Substitutions in a minibinder against TonB

The target is the energy transducer TonB from Desulfovibrio sp.

Target sequence: MEAPDTTVGGGGLNDVYMGQVMLAVRPNWSFTSATRLNLVCVVRVKVNLQGEVEKVDVTQSSGNAQYDSSAANAIWRTSRAGAFPPPPSEQYTELDLVFTLNELMGR

Starting binder sequence: SSNAYFAKGMTKKEKEAMEIMYDVMDAVETGKILKKYLPLSKGDIRKLMQKHRKNMLKAYLKSGAGKNEKDFAEVFNQYTEQFAELLEAQ

A model of the two together, with the target as the first chain:
């Protein structure tokens, strides 16, 4: 099986599920800033098989506390709305989500 | 608001404080202020935020949005002033 990052259209199951998660989270994320920096944070999420978020932890800060908070809150908002995709199996119940400002803003 | 989802173990006061923080964050990020805040002055908003600051910090840490009070203070101060400016511009 090829590594998920090398396959066209998202590759293996991990890439497909992670794509679904980010598509669900993006409408619940917003950030207003004049910064030109491409802020990046990594958020570890624990979610049960029903798609309910149980824990959120910003494991790699962008260096901007407001940005980091916006990412964590977007995940909680997605879970509350019932929109977080249920994991396809137990191995997808702990996720590292990368919030890249330019990508989220379409820049 | 009903769109907020709270980490396990938050008290009622922490949830109340985080609802206010979410209302503030949503307004700053969208430019739209909920009706209940529109009558307030910049001073009123600062007082309201300060009243709830301790519980907001506790919720911030429990939610995993950040790790320490220094980062919380930056988030808290930035959103407070951004919201106050938005409110004045109405």
């Amino acid at each position: 099986m090829e590594a998920p990052d090398t396959t066209v259209g998202g590759g293996g199951l991990n890439d497909v599920y992670m794509g679904q998660v980010m598509l669900a989270v993006r409408p619940n994320w917003s950030f207003t800033s004049a910064t030109r920096l491409n802020l990046v944070c990594v958020v570890r999420v624990k979610v049960n098989l029903q798609g309910e978020v149980e824990k959120v932890d910003v494991t790699q800060s962008s260096g901007n506390a407001q940005y980091d908070s916006s990412a964590a809150n977007a995940i909680w908002r997605t879970s509350r709305a019932g929109a977080f995709p249920p994991p396809p199996s137990e191995q997808y119940t702990e996720l590292d989500l990368v919030f890249t400002l330019n990508e989220l803003m379409g820049r | 608001s009903s769109n907020a989802y709270f980490a396990k173990g938050m008290t009622k006061k922490e949830k109340e404080a985080m609802e206010i923080m979410y209302d503030v964050m949503d307004a700053v990020e969208t430019g739209k202020i909920l009706k209940k805040y529109l009558p307030l002055s910049k001073g009123d908003i600062r007082k309201l935020m300060q009243k709830h600051r301790k519980n907001m910090l506790k919720a911030y840490l429990k939610s995993g949005a950040g790790k320490n009070e220094k980062d919380f203070a930056e988030v808290f101060n930035q959103y407070t002033e951004q919201f106050a400016e938005l409110l004045e511009a109405q």

All structures and outcomes here come from prediction, and none has been measured.

1. Does predicted binding rise with threonine in place of the binder's Val28 and glutamate in place of Lys67? No, it falls sharply, and the mutant cannot be placed reliably on the target. Val28 only grazes target Thr32, but Lys67 forms a salt bridge with target Asp57. Reversing that charge may create repulsion, though either substitution could be responsible. The starting design remains the incumbent, the best so far.

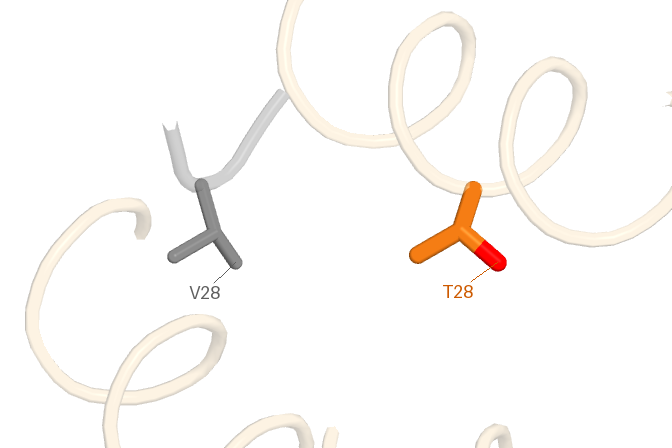
Threonine in place of Val28, laid onto the earlier pose, with the old side chain gray and the new one orange; target residues, blue in close-ups, are too distant to appear. The close-ups each come from a single predicted structure, whose polar contacts are dashed; the text counts only contacts that most of the models share.

2. With methionine in place of Leu40 and tyrosine in place of Ala65 in the binder, is the modelled complex more or less stable? Much more stable, and this mutant becomes the incumbent. Neither residue at loop position 40 holds a steady target contact. In its own loop, alanine at 65 reaches only target Ser69, whereas tyrosine lies along Ser69, Ala72, Asn73 and Trp76, with hydrogen bonds to Ser69 and Asn73. Covering this helix face probably explains the gain, although the substitutions are not separated. The binder's Lys67 salt bridge is lost along the way.

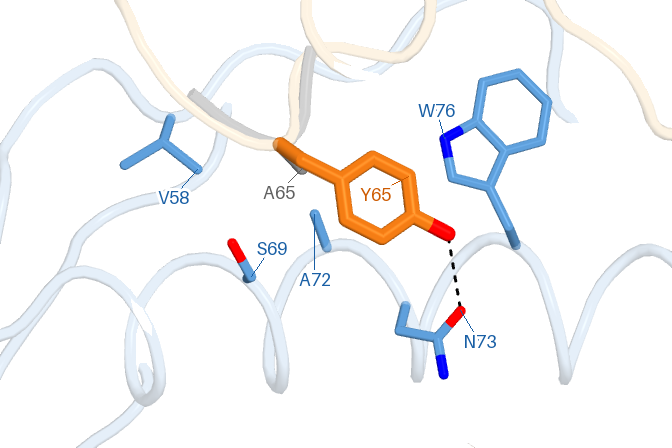
Tyrosine in place of binder Ala65, with target Val58, Ser69, Ala72, Asn73 and Trp76.

3. How do leucine in place of Met10 and lysine in place of Asn77 rate for predicted binding? Beneficial, most likely, and both are carried forward. Neither binder position, one in a loop and one in the third helix, steadily touches the target before or after, so contacts do not explain the gain.

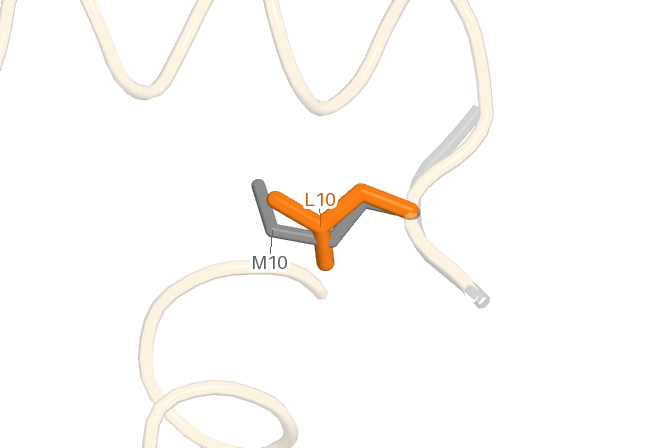
Leucine in place of Met10, with no target residue near enough to draw.

4. Does computed binding rise with serine in place of Ala4 and glutamate in place of Tyr5? No, it stays about flat, and the incumbent stands. In this early binder loop, a backbone hydrogen bond to target Ser79 and the tyrosine's packing against target Arg80 both fade to glancing contacts. Those interactions appear dispensable.

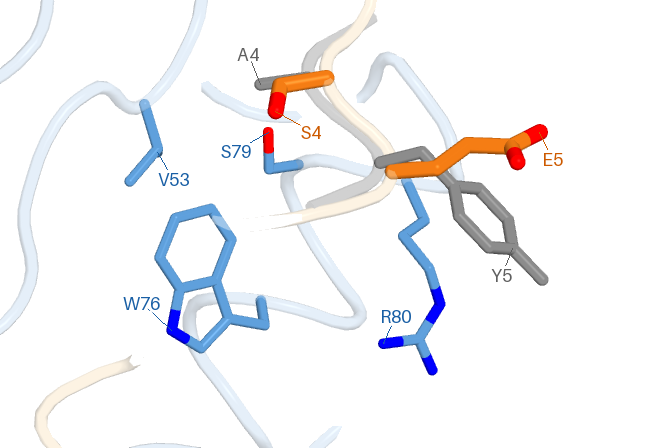
Serine and glutamate in place of Ala4 and Tyr5, with target Val53, Trp76, Ser79 and Arg80.

5. If asparagine goes in place of Ser63, is the predicted complex more or less stable? Far less stable. This residue of the binder's second helix keeps its backbone hydrogen bond to target Trp76 and even adds packing against it. The contacts give no clear cause, though the larger side chain may fit awkwardly.

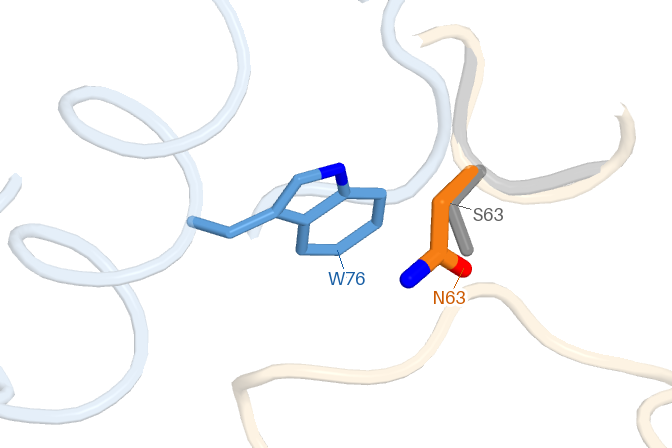
Asparagine in place of Ser63, beside target Trp76.

6. How do serine in place of Lys8 and phenylalanine in place of Tyr65 rate for modelled binding? Harmful, most likely. Serine gives up a faint contact with target Glu54. Phenylalanine covers the same target residues as tyrosine, but the hydrogen bonds to Ser69 and Asn73 disappear. The missing hydroxyl may matter, though the two substitutions cannot be judged apart.

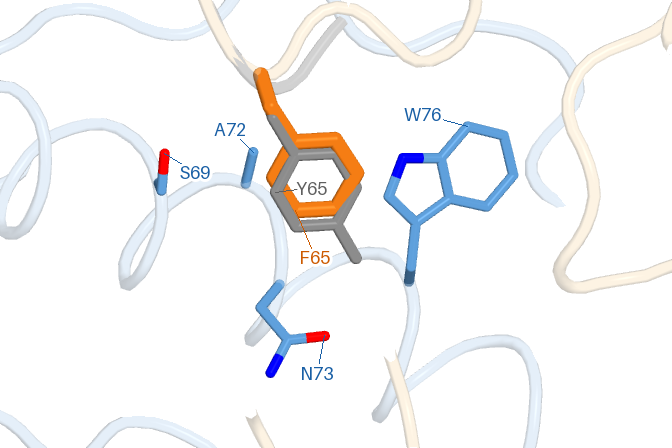
Phenylalanine in place of Tyr65, with target Ser69, Ala72, Asn73 and Trp76.

7. Does predicted binding rise with tyrosine in place of Gly64? No, it drops steeply, leaving no dependable bound arrangement. The binder's loop glycine forms a backbone-to-backbone hydrogen bond with Val58 on a target strand. Such a close approach probably leaves little room for a side chain.

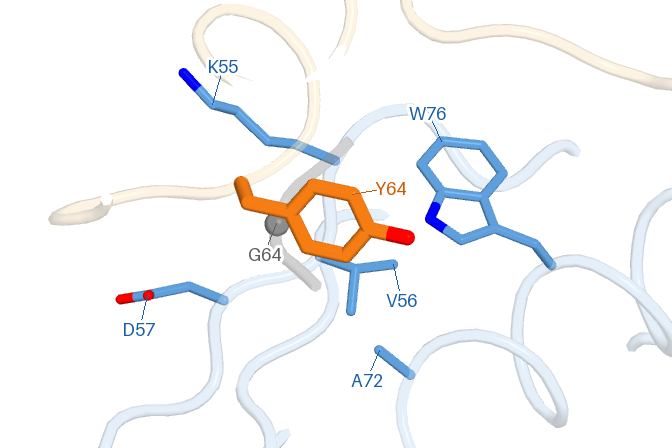
Tyrosine in place of Gly64, with target Lys55, Val56, Asp57, Ala72 and Trp76.

8. With serine in place of Glu29 and glutamine in place of Tyr65, is the computed complex more or less stable? Much less stable. Serine, in the binder's first helix, trades hydrogen bonds with target Ser30 and Asn73 for one with Arg77. Glutamine bonds to target Ser69 and touches Ala72 but misses Asn73 and Trp76. Losing the ring's broad coverage is a plausible cause, with position 29 possibly contributing.

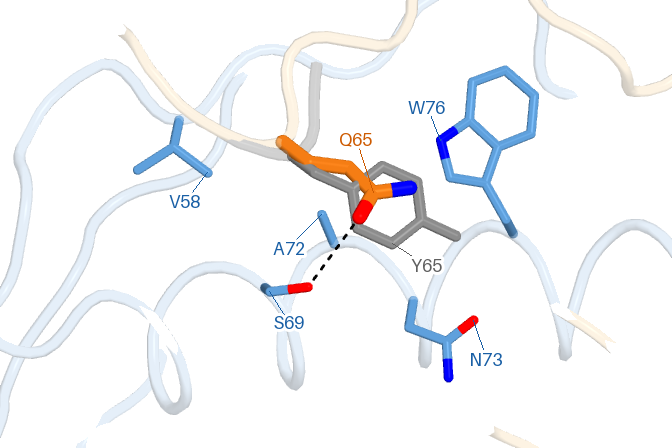
Glutamine in place of Tyr65, with target Val58, Ser69, Ala72, Asn73 and Trp76.

9. How do histidine in place of Tyr60 and leucine in place of Val75 rate for predicted binding? Very harmful, most likely, as the model finds no convincing complex. In the incumbent, Tyr60 hydrogen-bonds to target Ser69 from the second helix, and Val75 rests against target Ala65 and Ser69 from the third. Histidine may fall short, or leucine may crowd the site.

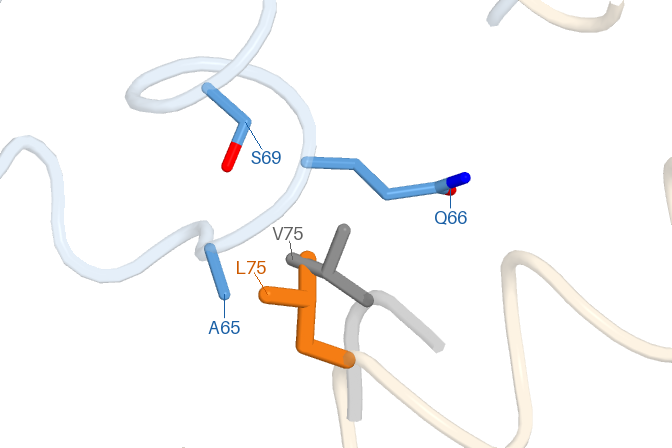
Leucine in place of Val75, with target Ala65, Gln66 and Ser69.

10. Does modelled binding rise with isoleucine in place of Val28 and leucine in place of Tyr60? No, it falls heavily, and the binder's placement becomes uncertain. Val28 is peripheral, while leucine cannot make tyrosine's hydrogen bond to target Ser69. Both mutants lacking Tyr60 fare badly, but so do both lacking Val28, so neither position is isolated.

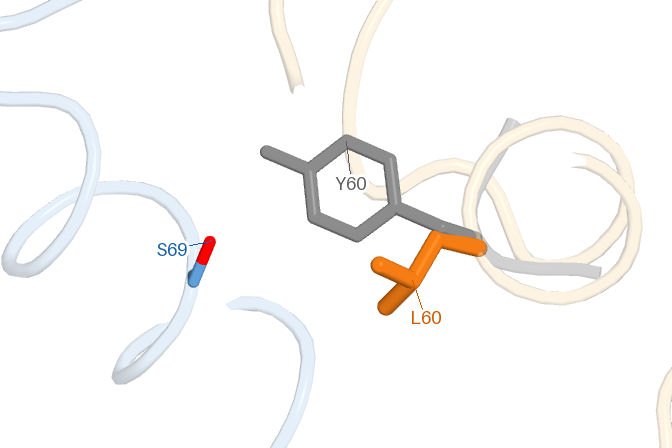
Leucine in place of Tyr60, near target Ser69.

11. If asparagine goes in place of Met25, is the predicted complex more or less stable? Far less stable. From the binder's first helix, methionine lies against target Ser69 and Asn73. Asparagine gains a hydrogen bond to Asn73 but leaves Ser69, and binder Tyr60 and Tyr65 lose their bonds to that serine too. The long nonpolar side chain seems to support this whole cluster.

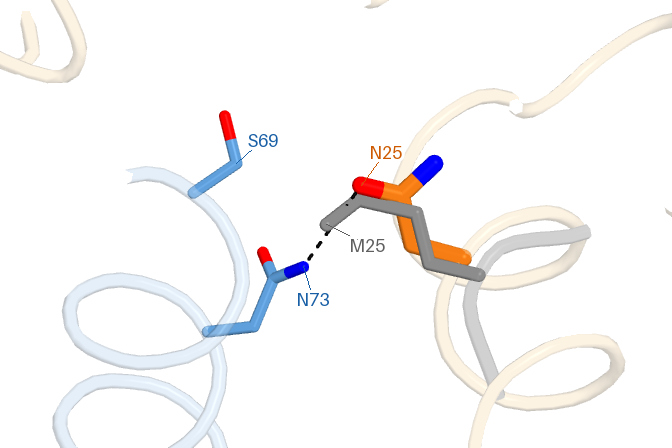
Asparagine in place of Met25, with target Ser69 and Asn73.

12. How do aspartate in place of Glu29 and isoleucine in place of Lys67 rate for computed binding? Strongly harmful, most likely, with no trustworthy pose. Binder Lys67 by now only brushes target Val58 and Ser61, whereas Glu29 hydrogen-bonds to Ser30 and Asn73. Aspartate keeps the charge but may lack the reach, and isoleucine could also disturb its loop.

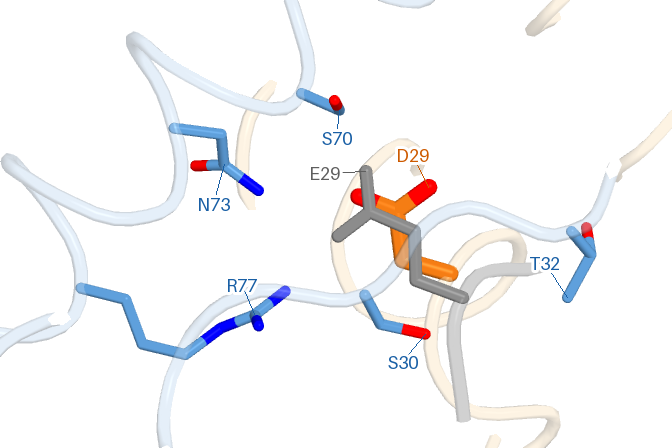
Aspartate in place of Glu29, with target Ser30, Thr32, Ser70, Asn73 and Arg77.

13. Does predicted binding rise with tryptophan in place of Ala4 and tyrosine in place of Gln78? No, it falls a long way. Tryptophan swaps a backbone hydrogen bond to target Ser79 for packing against Ser79 and Arg80. Tyrosine stays against target Gln66 and adds a bond to Thr32. However, binder Glu29 and Gly64 lose their backbone hydrogen bonds and Tyr79 leaves Gln66, suggesting that the added bulk shifts the binder.

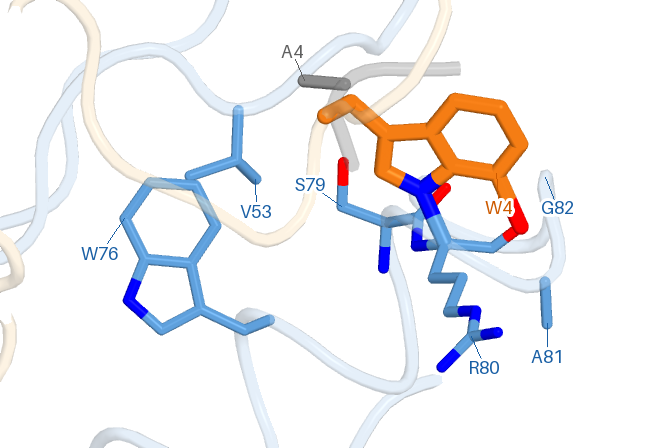
Tryptophan in place of Ala4, with target Val53, Trp76 and Ser79 through Gly82.

14. With proline in place of Ser2 and asparagine in place of Ser63, is the modelled complex more or less stable? Less stable. Proline loses a fleeting contact with target Glu52, and asparagine again bonds to and leans against target Trp76. The drop is milder than with asparagine alone, for reasons the contacts leave unclear.

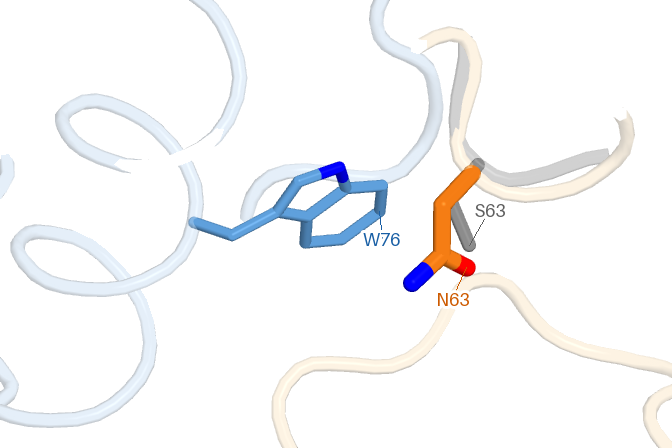
Asparagine in place of Ser63, next to target Trp76.

15. How do arginine in place of Phe6 and phenylalanine in place of Tyr22 rate for predicted binding? Harmful, most likely. Binder position 6 only skims target Trp76 either way. In the first helix, Phe22 keeps tyrosine's contact with target Arg80 and adds Asn73 and Trp76, while binder Ala4 loses its bond to Ser79. The wider contact brings no net gain, and either substitution could be at fault.

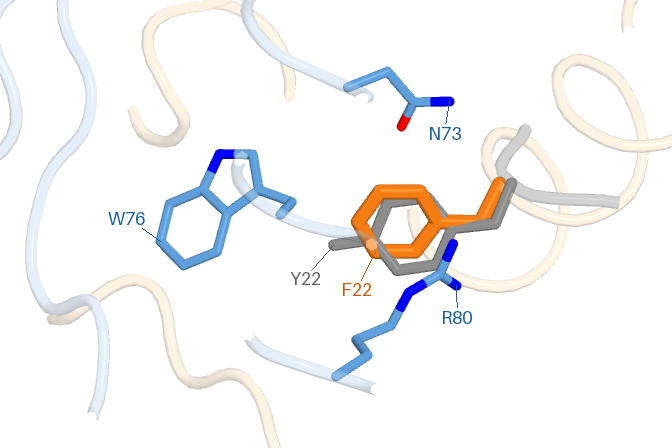
Phenylalanine in place of Tyr22, with target Asn73, Trp76 and Arg80.

16. Does computed binding rise with glutamine in place of Tyr22? Yes, it rises, and this mutant becomes the incumbent. Glutamine still lies against target Arg80 and now hydrogen-bonds to it, while binder Lys8 gains a salt bridge with target Glu54. A flexible amide appears to suit the arginine's charged end better than a ring does.

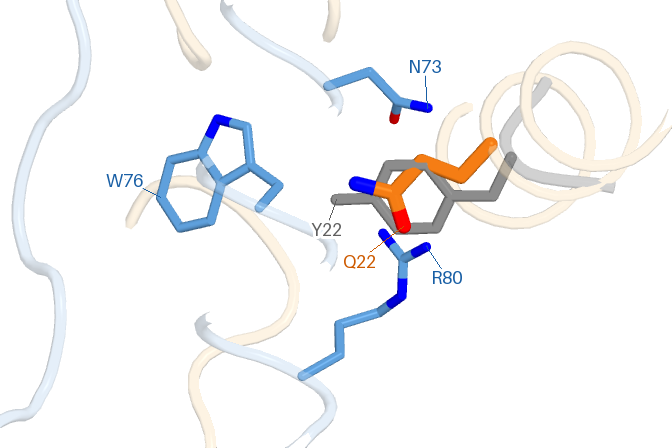
Glutamine in place of Tyr22, with target Asn73, Trp76 and Arg80.

17. With glutamine in place of Glu29 and phenylalanine in place of Tyr65, is the predicted complex more or less stable? Much less stable. Both binder positions keep their packing and backbone bonds but lose their hydrogen bonds to target Asn73. Binder Gln22 switches its bond from Arg80 to Asn73, and the salt bridges from Asp26 to Arg80 and Lys8 to Glu54 break. The polar network around Asn73 probably matters, though neither substitution is isolated.

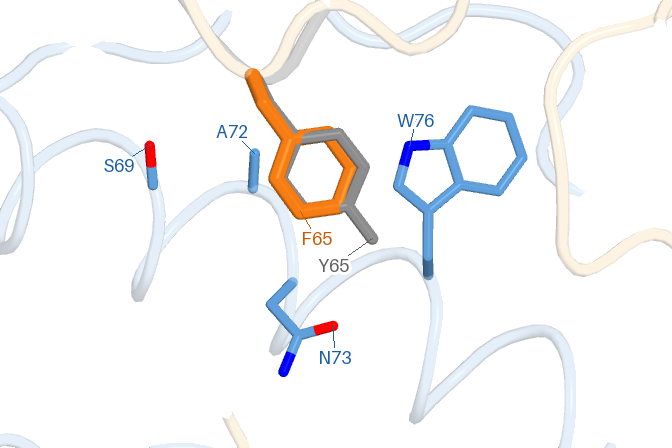
Phenylalanine in place of Tyr65, beside target Ser69, Ala72, Asn73 and Trp76.

18. How does methionine in place of Gly64 rate for modelled binding? Very harmful, most likely. Glycine here sits lightly against the target strand. Methionine presses on target Val56 and Asp57, and the neighboring binder Ser63 loses its hold on Trp76. As with tyrosine, a large side chain seems to obstruct the close fit.

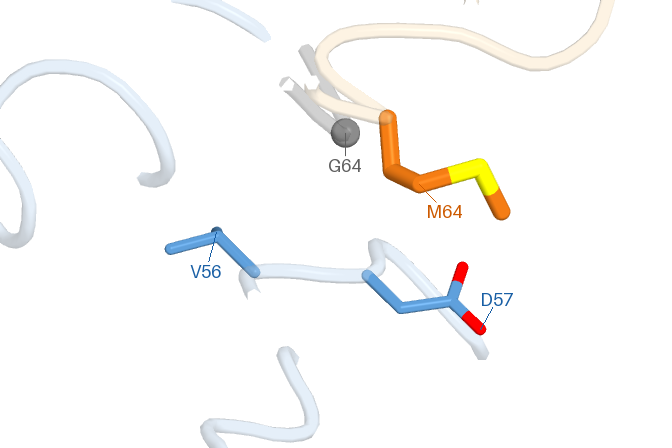
Methionine in place of Gly64, with target Val56 and Asp57.

19. Does predicted binding rise with leucine in place of both Tyr79 and Gln82? No, it falls sharply, and no credible pose emerges. From the binder's third helix, Tyr79 rests against target Gln66 and Gln82 hydrogen-bonds to it. Leucines offer neither a flat ring nor a polar group, which probably suits that amide poorly.

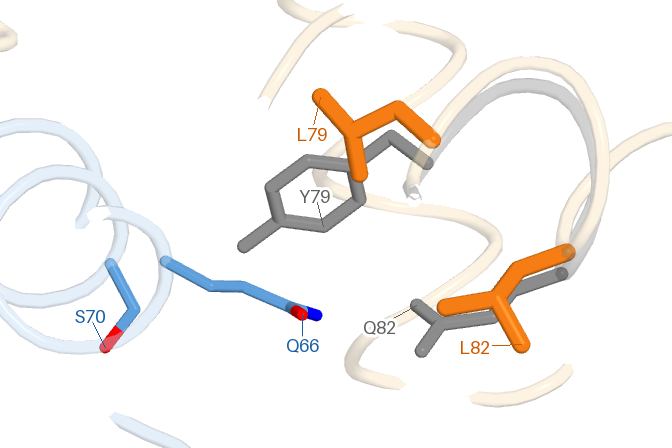
Leucines in place of Tyr79 and Gln82, with target Gln66 and Ser70.

The best design is mutant 16, carrying Leu10, Gln22, Met40, Tyr65 and Lys77. Its interface is modelled confidently, and it is predicted to bind far better than the starting design.

Final binder sequence: SSNAYFAKGLTKKEKEAMEIMQDVMDAVETGKILKKYLPMSKGDIRKLMQKHRKNMLKAYLKSGYGKNEKDFAEVFKQYTEQFAELLEAQ

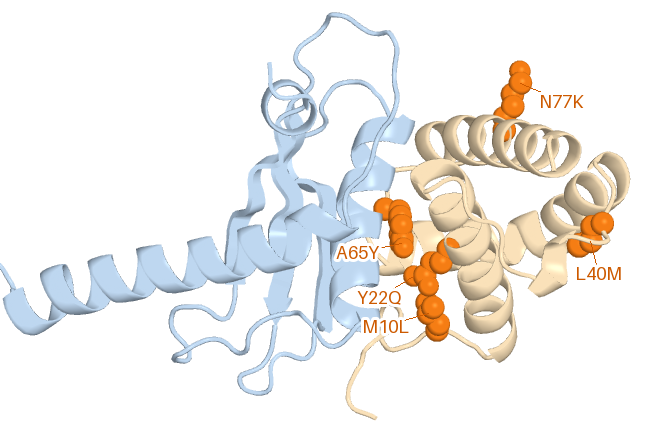
The whole final complex, with the target pale blue, the binder pale orange and side chains that differ from the start as orange spheres.

The predictions favor a binder that covers the target helix from Ala65 to Arg80. At its center, they favor tyrosine at binder position 65, combining a broad ring with a hydrogen bond to target Asn73, and nonpolar methionine at 25. Target Arg80 is best met by glutamine at 22, with binder Asp26 forming salt bridges to Arg77 and Arg80. On evidence from paired substitutions only, they also favor keeping the binder's Glu29 for target Asn73, Tyr60 and Val75 for Ser69, and Tyr79 and Gln82 for Gln66.

Small residues are preferred where the binder approaches target Trp76 and the nearby strand: serine at 63 and glycine at 64. The predictions argue against adding bulk there, putting a short polar residue at 25, or removing the hydrogen-bonding groups around target Ser69, Asn73 and Gln66. Extra contacts alone do not ensure better predicted binding, especially when they displace existing ones.